# Nanobody design against a Morganellaceae ASCH domain-containing protein

The target was an ASCH domain-containing protein from Morganellaceae.

Target sequence: MSIYINALSILYPAVTNIIEKKKNVEIRSWYPQQIPLYNLLLVENNVYLKNDEDIDMDATAVAIVDVFSINCWTLQDFRNQSDEITLNREWKDNYYMWDIRNVRILNKSFKCYAKKGIYQLEIDKPEMLQYHV

Starting nanobody, numbered sequentially rather than by an antibody scheme: DVQLVESGGGLVQPGGSLRLSCAASGDISSFDQMGWYRQAPGKQRELVATIFSSGSTYYADSVKGRFTISRDNAKNTVYLQMNSLRPEDTAVYYCNALKFVSFDDADDYWGQGTLVTVSS

Predicted complex (target, then binder):
Amino acid sequence: MSIYINALSILYPAVTNIIEKKKNVEIRSWYPQQIPLYNLLLVENNVYLKNDEDIDMDATAVAIVDVFSINCWTLQDFRNQSDEITLNREWKDNYYMWDIRNVRILNKSFKCYAKKGIYQLEIDKPEMLQYHV
Amino acid sequence: DVQLVESGGGLVQPGGSLRLSCAASGDISSFDQMGWYRQAPGKQRELVATIFSSGSTYYADSVKGRFTISRDNAKNTVYLQMNSLRPEDTAVYYCNALKFVSFDDADDYWGQGTLVTVSS
Repeated sequence: MSIYINALSILYPAVTNIIEKKKNVEIRSWYPQQIPLYNLLLVENNVYLKNDEDIDMDATAVAIVDVFSINCWTLQDFRNQSDEITLNREWKDNYYMWDIRNVRILNKSFKCYAKKGIYQLEIDKPEMLQYHV
Repeated sequence: DVQLVESGGGLVQPGGSLRLSCAASGDISSFDQMGWYRQAPGKQRELVATIFSSGSTYYADSVKGRFTISRDNAKNTVYLQMNSLRPEDTAVYYCNALKFVSFDDADDYWGQGTLVTVSS
């Protein structure tokens, strides 16, 4: 019996930095219409997804998180953030910080596809989403 | 404007080796990442290997342990050393570079491709 989970793909090394507690926000030019987002599966991909139809067929599901708040990403925020948060990228107006909370690292990461934005991923076995507390 | 030119493709027998080169017309240290993709006839283009500005690397599972990506900033060149080649590695190999203009938006640059044929 399969189930569906909302997933967010994030280019390497952002998810790695999140699970290592070096990065606590995701920075995007967009945000979901409804907050909070509960049980968002983080998928780390290595292929830059430029167009909406692009797919990385060899990405990795790593963790489940919640997104409780979204705030404008200010220049002050940028100046106070580490390279592990900013990924050595430049500040730009009209970007948003997604506050990442309750990081739950999967007991076993698994291969999956990645699409742009938030997408639904079909999970063949619910036990694939098990994690330690 | 940055141009990427691949070279080093050719015909090789299974088990053989090739080294691909990607020469850039500009300073490669300014890119956030560079990588190699391949596309076999009738198939989707797939990522082979990436080298990040940090020096960290990533490899597709199908090539781990056989392929090595490296760069030489002084020569503005990225390399792909391909060992233990298999017929399944037959494809056009493309060099790619990314420079992020904002956090989730990048300019990408592509070479013209170089053909690798693995056949007895």

All structures and binding outcomes described here were computed, not measured.

## CDR2, CDR1 and the target loops at N46 and N88

The first design carried T50I in CDR2, where the threonine had no consistent contact with the target. The change left predicted affinity about the same. I50 only grazed target N46, probably too little contact to matter, and the starting nanobody remained the working design.

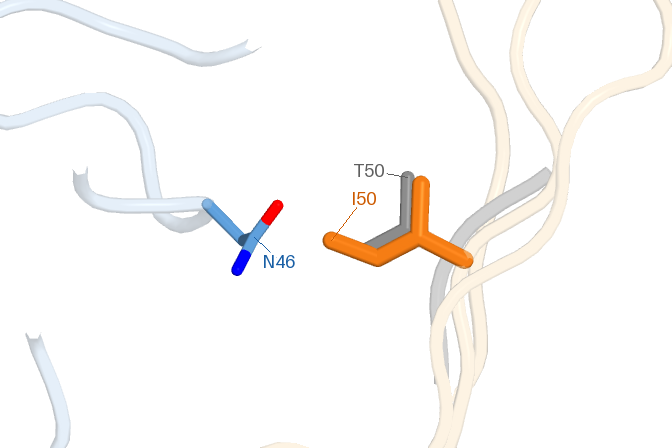
T50I, with the old side chain in gray, the new one in orange and target N46 in blue. The close-ups each come from a single predicted structure, whose polar contacts are dashed; only those that persist from model to model count as bonds in the text.

Y58H replaced a CDR2 tyrosine that lay against target N46 and hydrogen-bonded to target D58. Applied to the working design, it was predicted to favor binding and was kept. H58 stayed against N46 and hydrogen-bonded to it instead. Elsewhere, hydrogen bonds appeared from binder D32 to target N88, between the backbones of binder V101 and target E90, and from the binder's D104 backbone to target Y95. The smaller polar ring may have let the whole nanobody settle better.

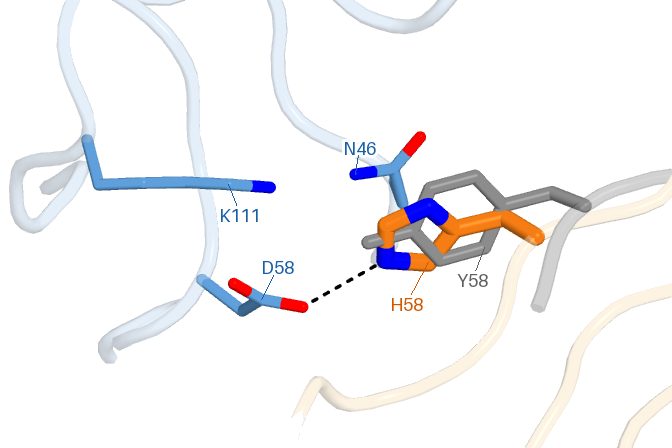
Y58H with target N46, D58 and K111.

In CDR1, D32L replaced the aspartate that now hydrogen-bonded to target N88. Against the working design, it likely lost on predicted binding and was dropped. L32 rested against target R89, but a leucine side chain cannot hydrogen-bond, and the new packing apparently did not make up for that.

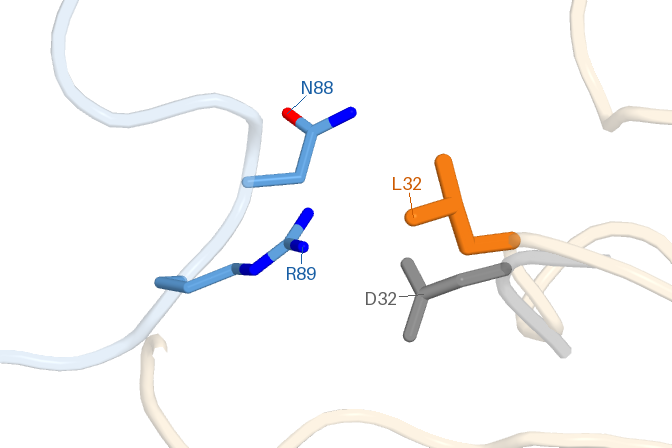
D32L with target N88 and R89.

H58E exchanged the CDR2 histidine that touched and hydrogen-bonded to target N46 for an acid. Bearing this mutation, the binder was predicted to bind far less strongly, so H58 stayed. E58 lay against target Y12 and hydrogen-bonded to it. Binder D32 lost its bond to target N88, and binder D61 lost both a salt bridge to target K111 and a like-charge approach to target D58. A flexible acid may be a poor substitute for a ring, especially near the target's own D58.

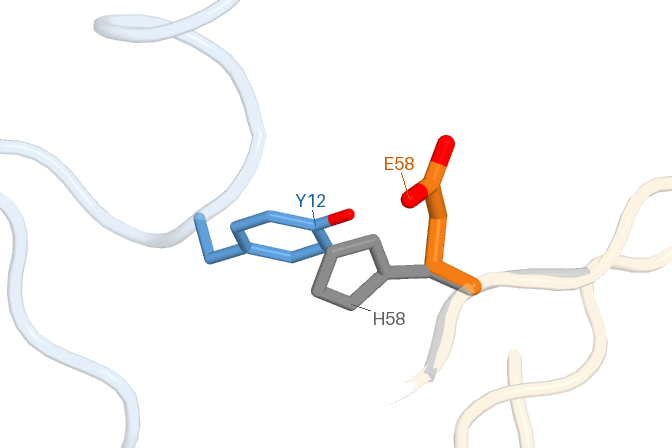
H58E with target Y12, the old binder laid onto the new pose.

## CDR3 and position 58 of CDR2

D104G removed a CDR3 side chain from a residue that contacted target R28, S29 and Y95 and hydrogen-bonded to both the side chain and backbone of S29. The change decreased predicted affinity and was not kept. G104 retained only the backbone hydrogen bond to Y95. The nanobody shifted, binder S102 lost contacts with target E90 and Y95, and binder D105 lost a salt bridge to target K92. The aspartate probably anchored the loop, which glycine would also make more flexible.

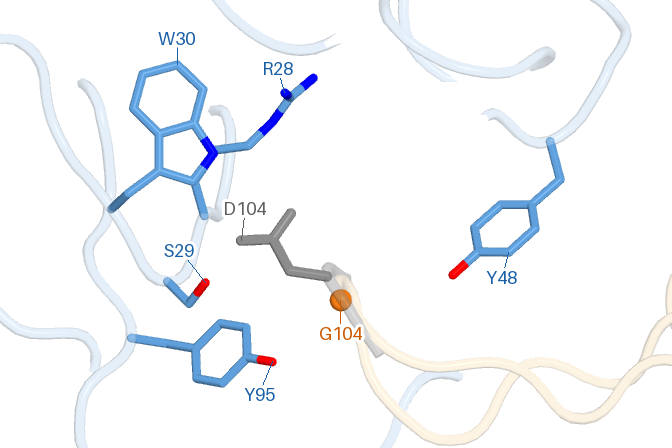
D104G with target R28, S29, W30, Y48 and Y95.

L98N, near the base of CDR3, replaced a leucine that sat against target Y48. In the working design it was predicted to disfavor binding heavily, and L98 was retained. The variant could not be placed reliably on the target, so it had no contacts to interpret. A polar amide plausibly could not replace the hydrophobic surface that leucine offered the tyrosine ring.

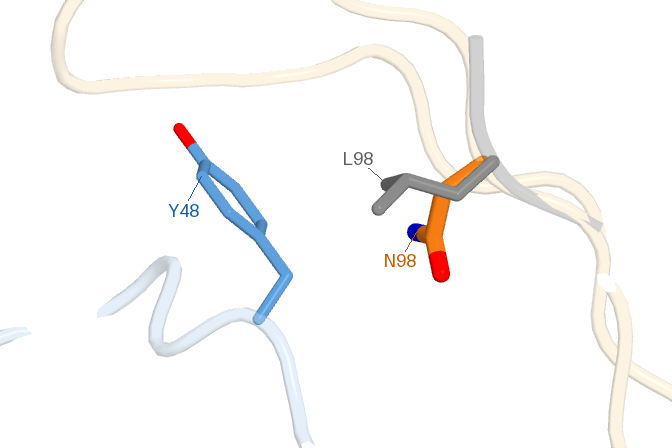
L98N with target Y48, the variant laid onto the earlier design's pose.

H58F put a nonpolar ring in place of the CDR2 histidine that hydrogen-bonded to target N46. It likely lost to the working design on computed binding and was set aside. F58 still touched N46 but could not hydrogen-bond to it. The bonds that had arrived with Y58H at binder D32, V101 and the D104 backbone disappeared, although the D104 side chain gained one to target Y95. This suggested that histidine's polarity mattered along with its shape.

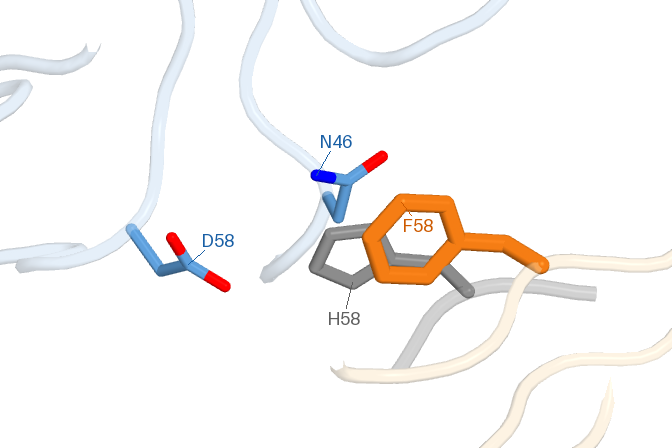
H58F with target N46 and D58.

S102K lengthened a CDR3 residue that hydrogen-bonded to the backbone of target E90 and nestled against target K92 and Y95. With this mutation the binder was expected to bind less strongly, and S102 stayed. K102 kept the K92 and Y95 contacts but lost the hydrogen bond, and the nanobody moved. Contacts were reshuffled: among other changes, binder Y37 gained a bond to the target's N46 backbone, while binder D32 lost its bond to target N88. Lysine's length, or its positive charge beside K92, may have forced the move.

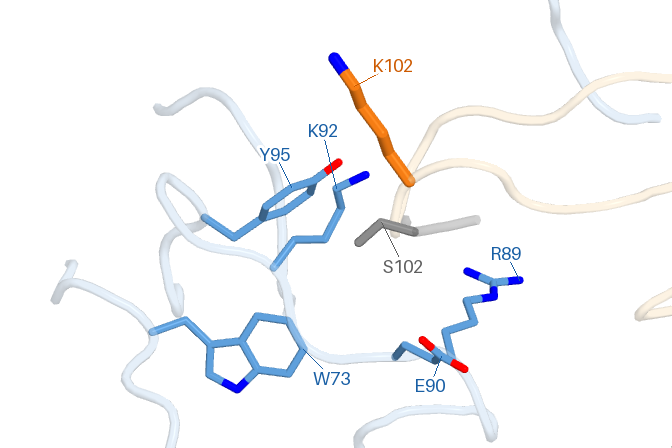
S102K with target W73, R89, E90, K92 and Y95.

F103M changed the CDR3 phenylalanine that sat among target I27, W73, T86, L87 and R89. The change increased predicted affinity and joined the working design. M103 kept those neighbors except L87, added target Y95 and made a backbone hydrogen bond to R89. Binder S102 and D104 gained side-chain bonds to Y95. Binder D32 and V101 lost their bonds to target N88 and E90, and binder D61 no longer sat near the like-charged target D58. Flexible methionine may have fitted this largely hydrophobic pocket in a way that seated the loop better.

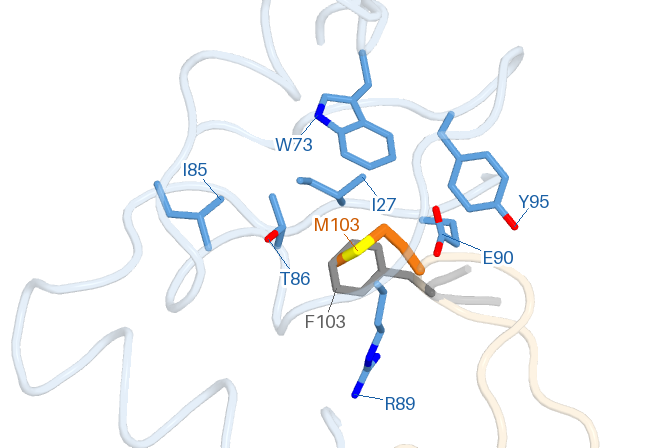
F103M with target I27, W73, I85, T86, R89, E90 and Y95.

## Polar contacts at target K50 and N88

D108N removed the charge from a CDR3 aspartate that formed a salt bridge with target K50. Applied to the working design, it favored modelled binding and was carried forward. N108 lay against target Y48, and binder D105 took up the salt bridge to K50. The likely benefit was extra contact with Y48 while the lysine still had an acidic partner.

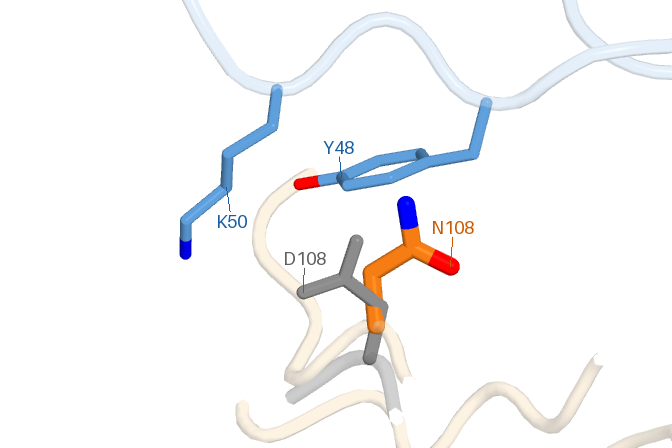
D108N with target Y48 and K50.

D105E extended the CDR3 acid now paired with target K50 by one carbon. Against the working design, it likely tied on predicted binding, so D105 remained. E105 made no salt bridge and only brushed target Y48. Binder D104 lost contact with target R28, and binder A106 lost a backbone hydrogen bond to K50. The contacts did not explain why these losses cost so little.

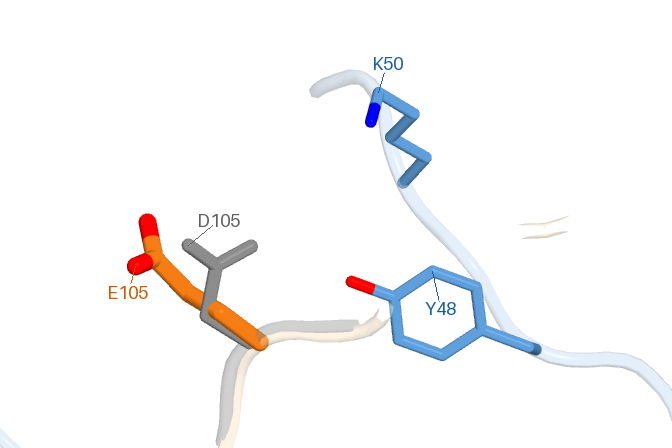
D105E with target Y48 and K50.

D32N swapped acid for amide in CDR1, where the aspartate by now had only a glancing contact with target N88. Bearing this mutation, the binder was predicted to bind more strongly, and it became the working design. N32 hydrogen-bonded to the backbone of N88. Asparagine's side chain can donate a hydrogen bond, unlike those of aspartate and leucine, which may be why it suited this spot.

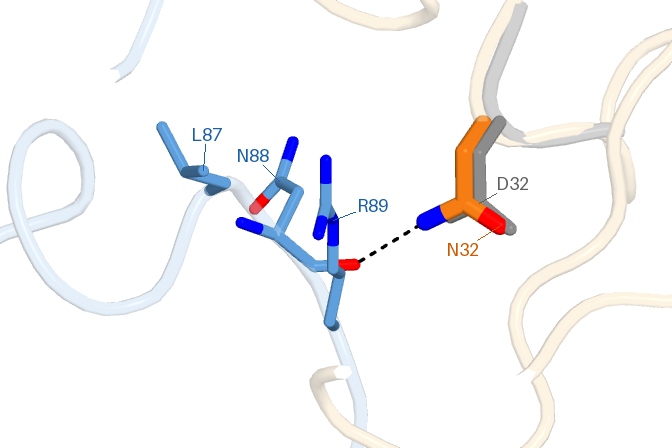
D32N with target L87, N88 and R89.

## The surface around target L11 and Y12

F100M replaced the CDR3 phenylalanine that lay between target L11, Y48 and R89. The change sharply decreased predicted affinity and was rejected. M100 touched only R89, and the nanobody shifted. A slender chain apparently could not span the site as the flat ring had, even though the same exchange had helped at binder position 103.

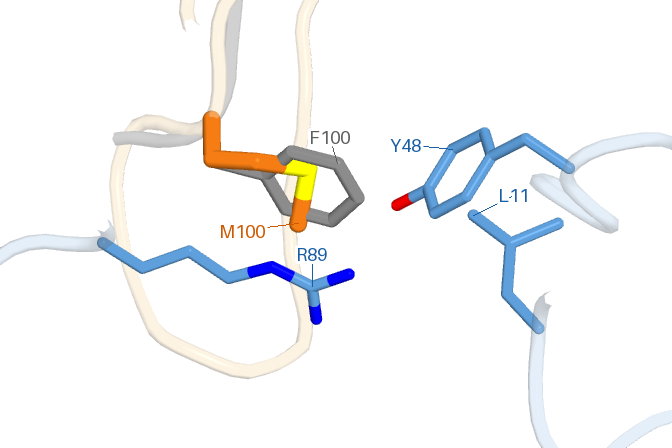
F100M with target L11, Y48 and R89.

F100L put a branched aliphatic side chain in place of the same ring between target L11, Y48 and R89. In the working design it was predicted to disfavor binding greatly, and it was not kept. L100 also reached only R89. Binder D105, D107 and N108 made new polar contacts with target Y48 or K50, while binder N32 lost its bond to target N88 and binder S102 left target K92. Hydrophobicity without the ring's reach seemed insufficient.

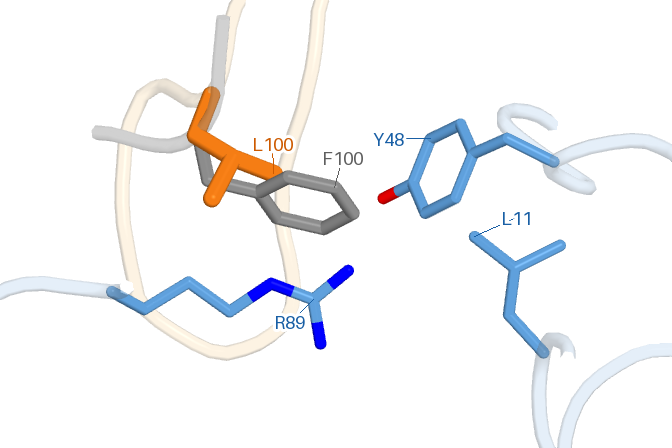
F100L with target L11, Y48 and R89.

F100W enlarged the aromatic side chain that contacted target L11, Y48 and R89. It likely lost to the working design by a wide margin in predicted binding, and F100 stayed. W100 touched the same residues, so the contacts did not account for the result. The larger ring may have fitted the space poorly.

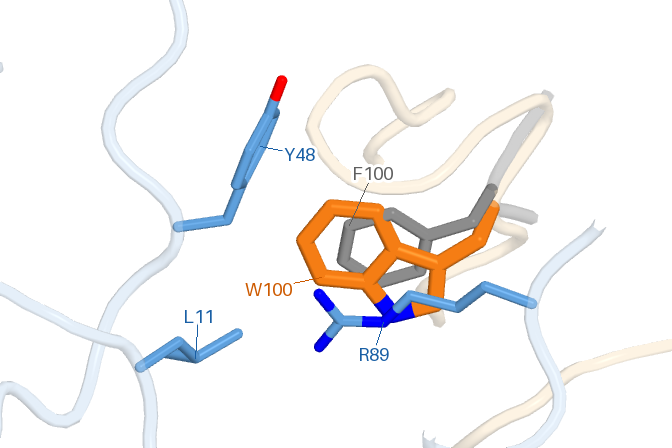
F100W with target L11, Y48 and R89.

H58V replaced the CDR2 histidine, which in the working design had come to rest against target Y12. With this mutation the binder was predicted to bind far less strongly, and H58 was retained. V58 touched target Y12 and N46. Binder Y37 lost its hydrogen bond to the N46 backbone, and binder Q44 lost contact with target M57. Meanwhile, binder D61 gained a salt bridge to target K111, and binder E46 moved away from the like-charged target D58. The short, branched valine may have changed how the framework sat on the target.

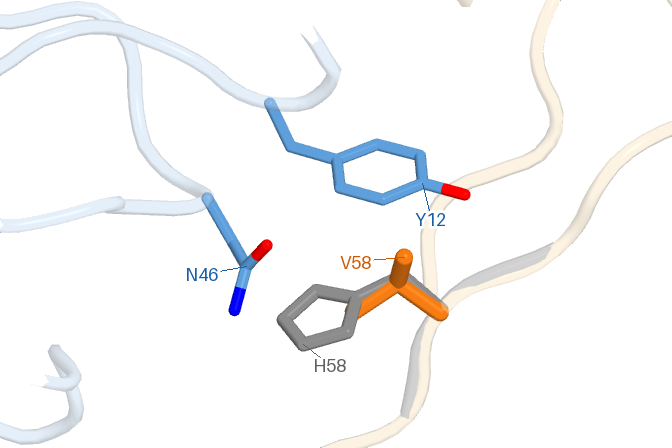
H58V with target Y12 and N46, the old binder laid onto the new pose.

## The whole interface

The best design combined D32N, Y58H, F103M and D108N. It was predicted to bind far better than the starting nanobody, and its interface was modelled with confidence.

Final sequence: DVQLVESGGGLVQPGGSLRLSCAASGDISSFNQMGWYRQAPGKQRELVATIFSSGSTHYADSVKGRFTISRDNAKNTVYLQMNSLRPEDTAVYYCNALKFVSMDDADNYWGQGTLVTVSS

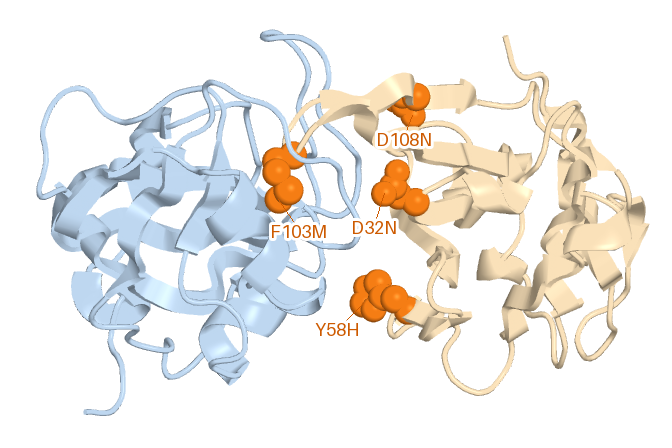
The final complex, with the target in pale blue, the binder in pale orange and the side chains that differ from the start as orange spheres.

The predictions favored a binder that holds this target mainly through CDR3. They favored a hydrophobic leucine at binder position 98 against target Y48, and phenylalanine specifically at 100, spanning target L11, Y48 and R89. Further along the loop they preferred a small polar serine at 102, a flexible methionine at 103 in the pocket by target I27 and W73, and aspartate at 104 to hydrogen-bond with target S29. A neutral amide was preferred at 108, while either acid served at 105.

Outside CDR3, they favored asparagine at binder position 32, bonded to the target's N88 backbone, and histidine's small polar ring at 58, near target Y12 and N46. Binder position 50 accepted threonine or isoleucine alike.

The largest predicted penalties came from asparagine at binder position 98, every replacement tried for F100, and the ringless glutamate or valine at 58. Leucine at 32, phenylalanine at 58, lysine at 102 and glycine at 104 were also disfavored, though less severely.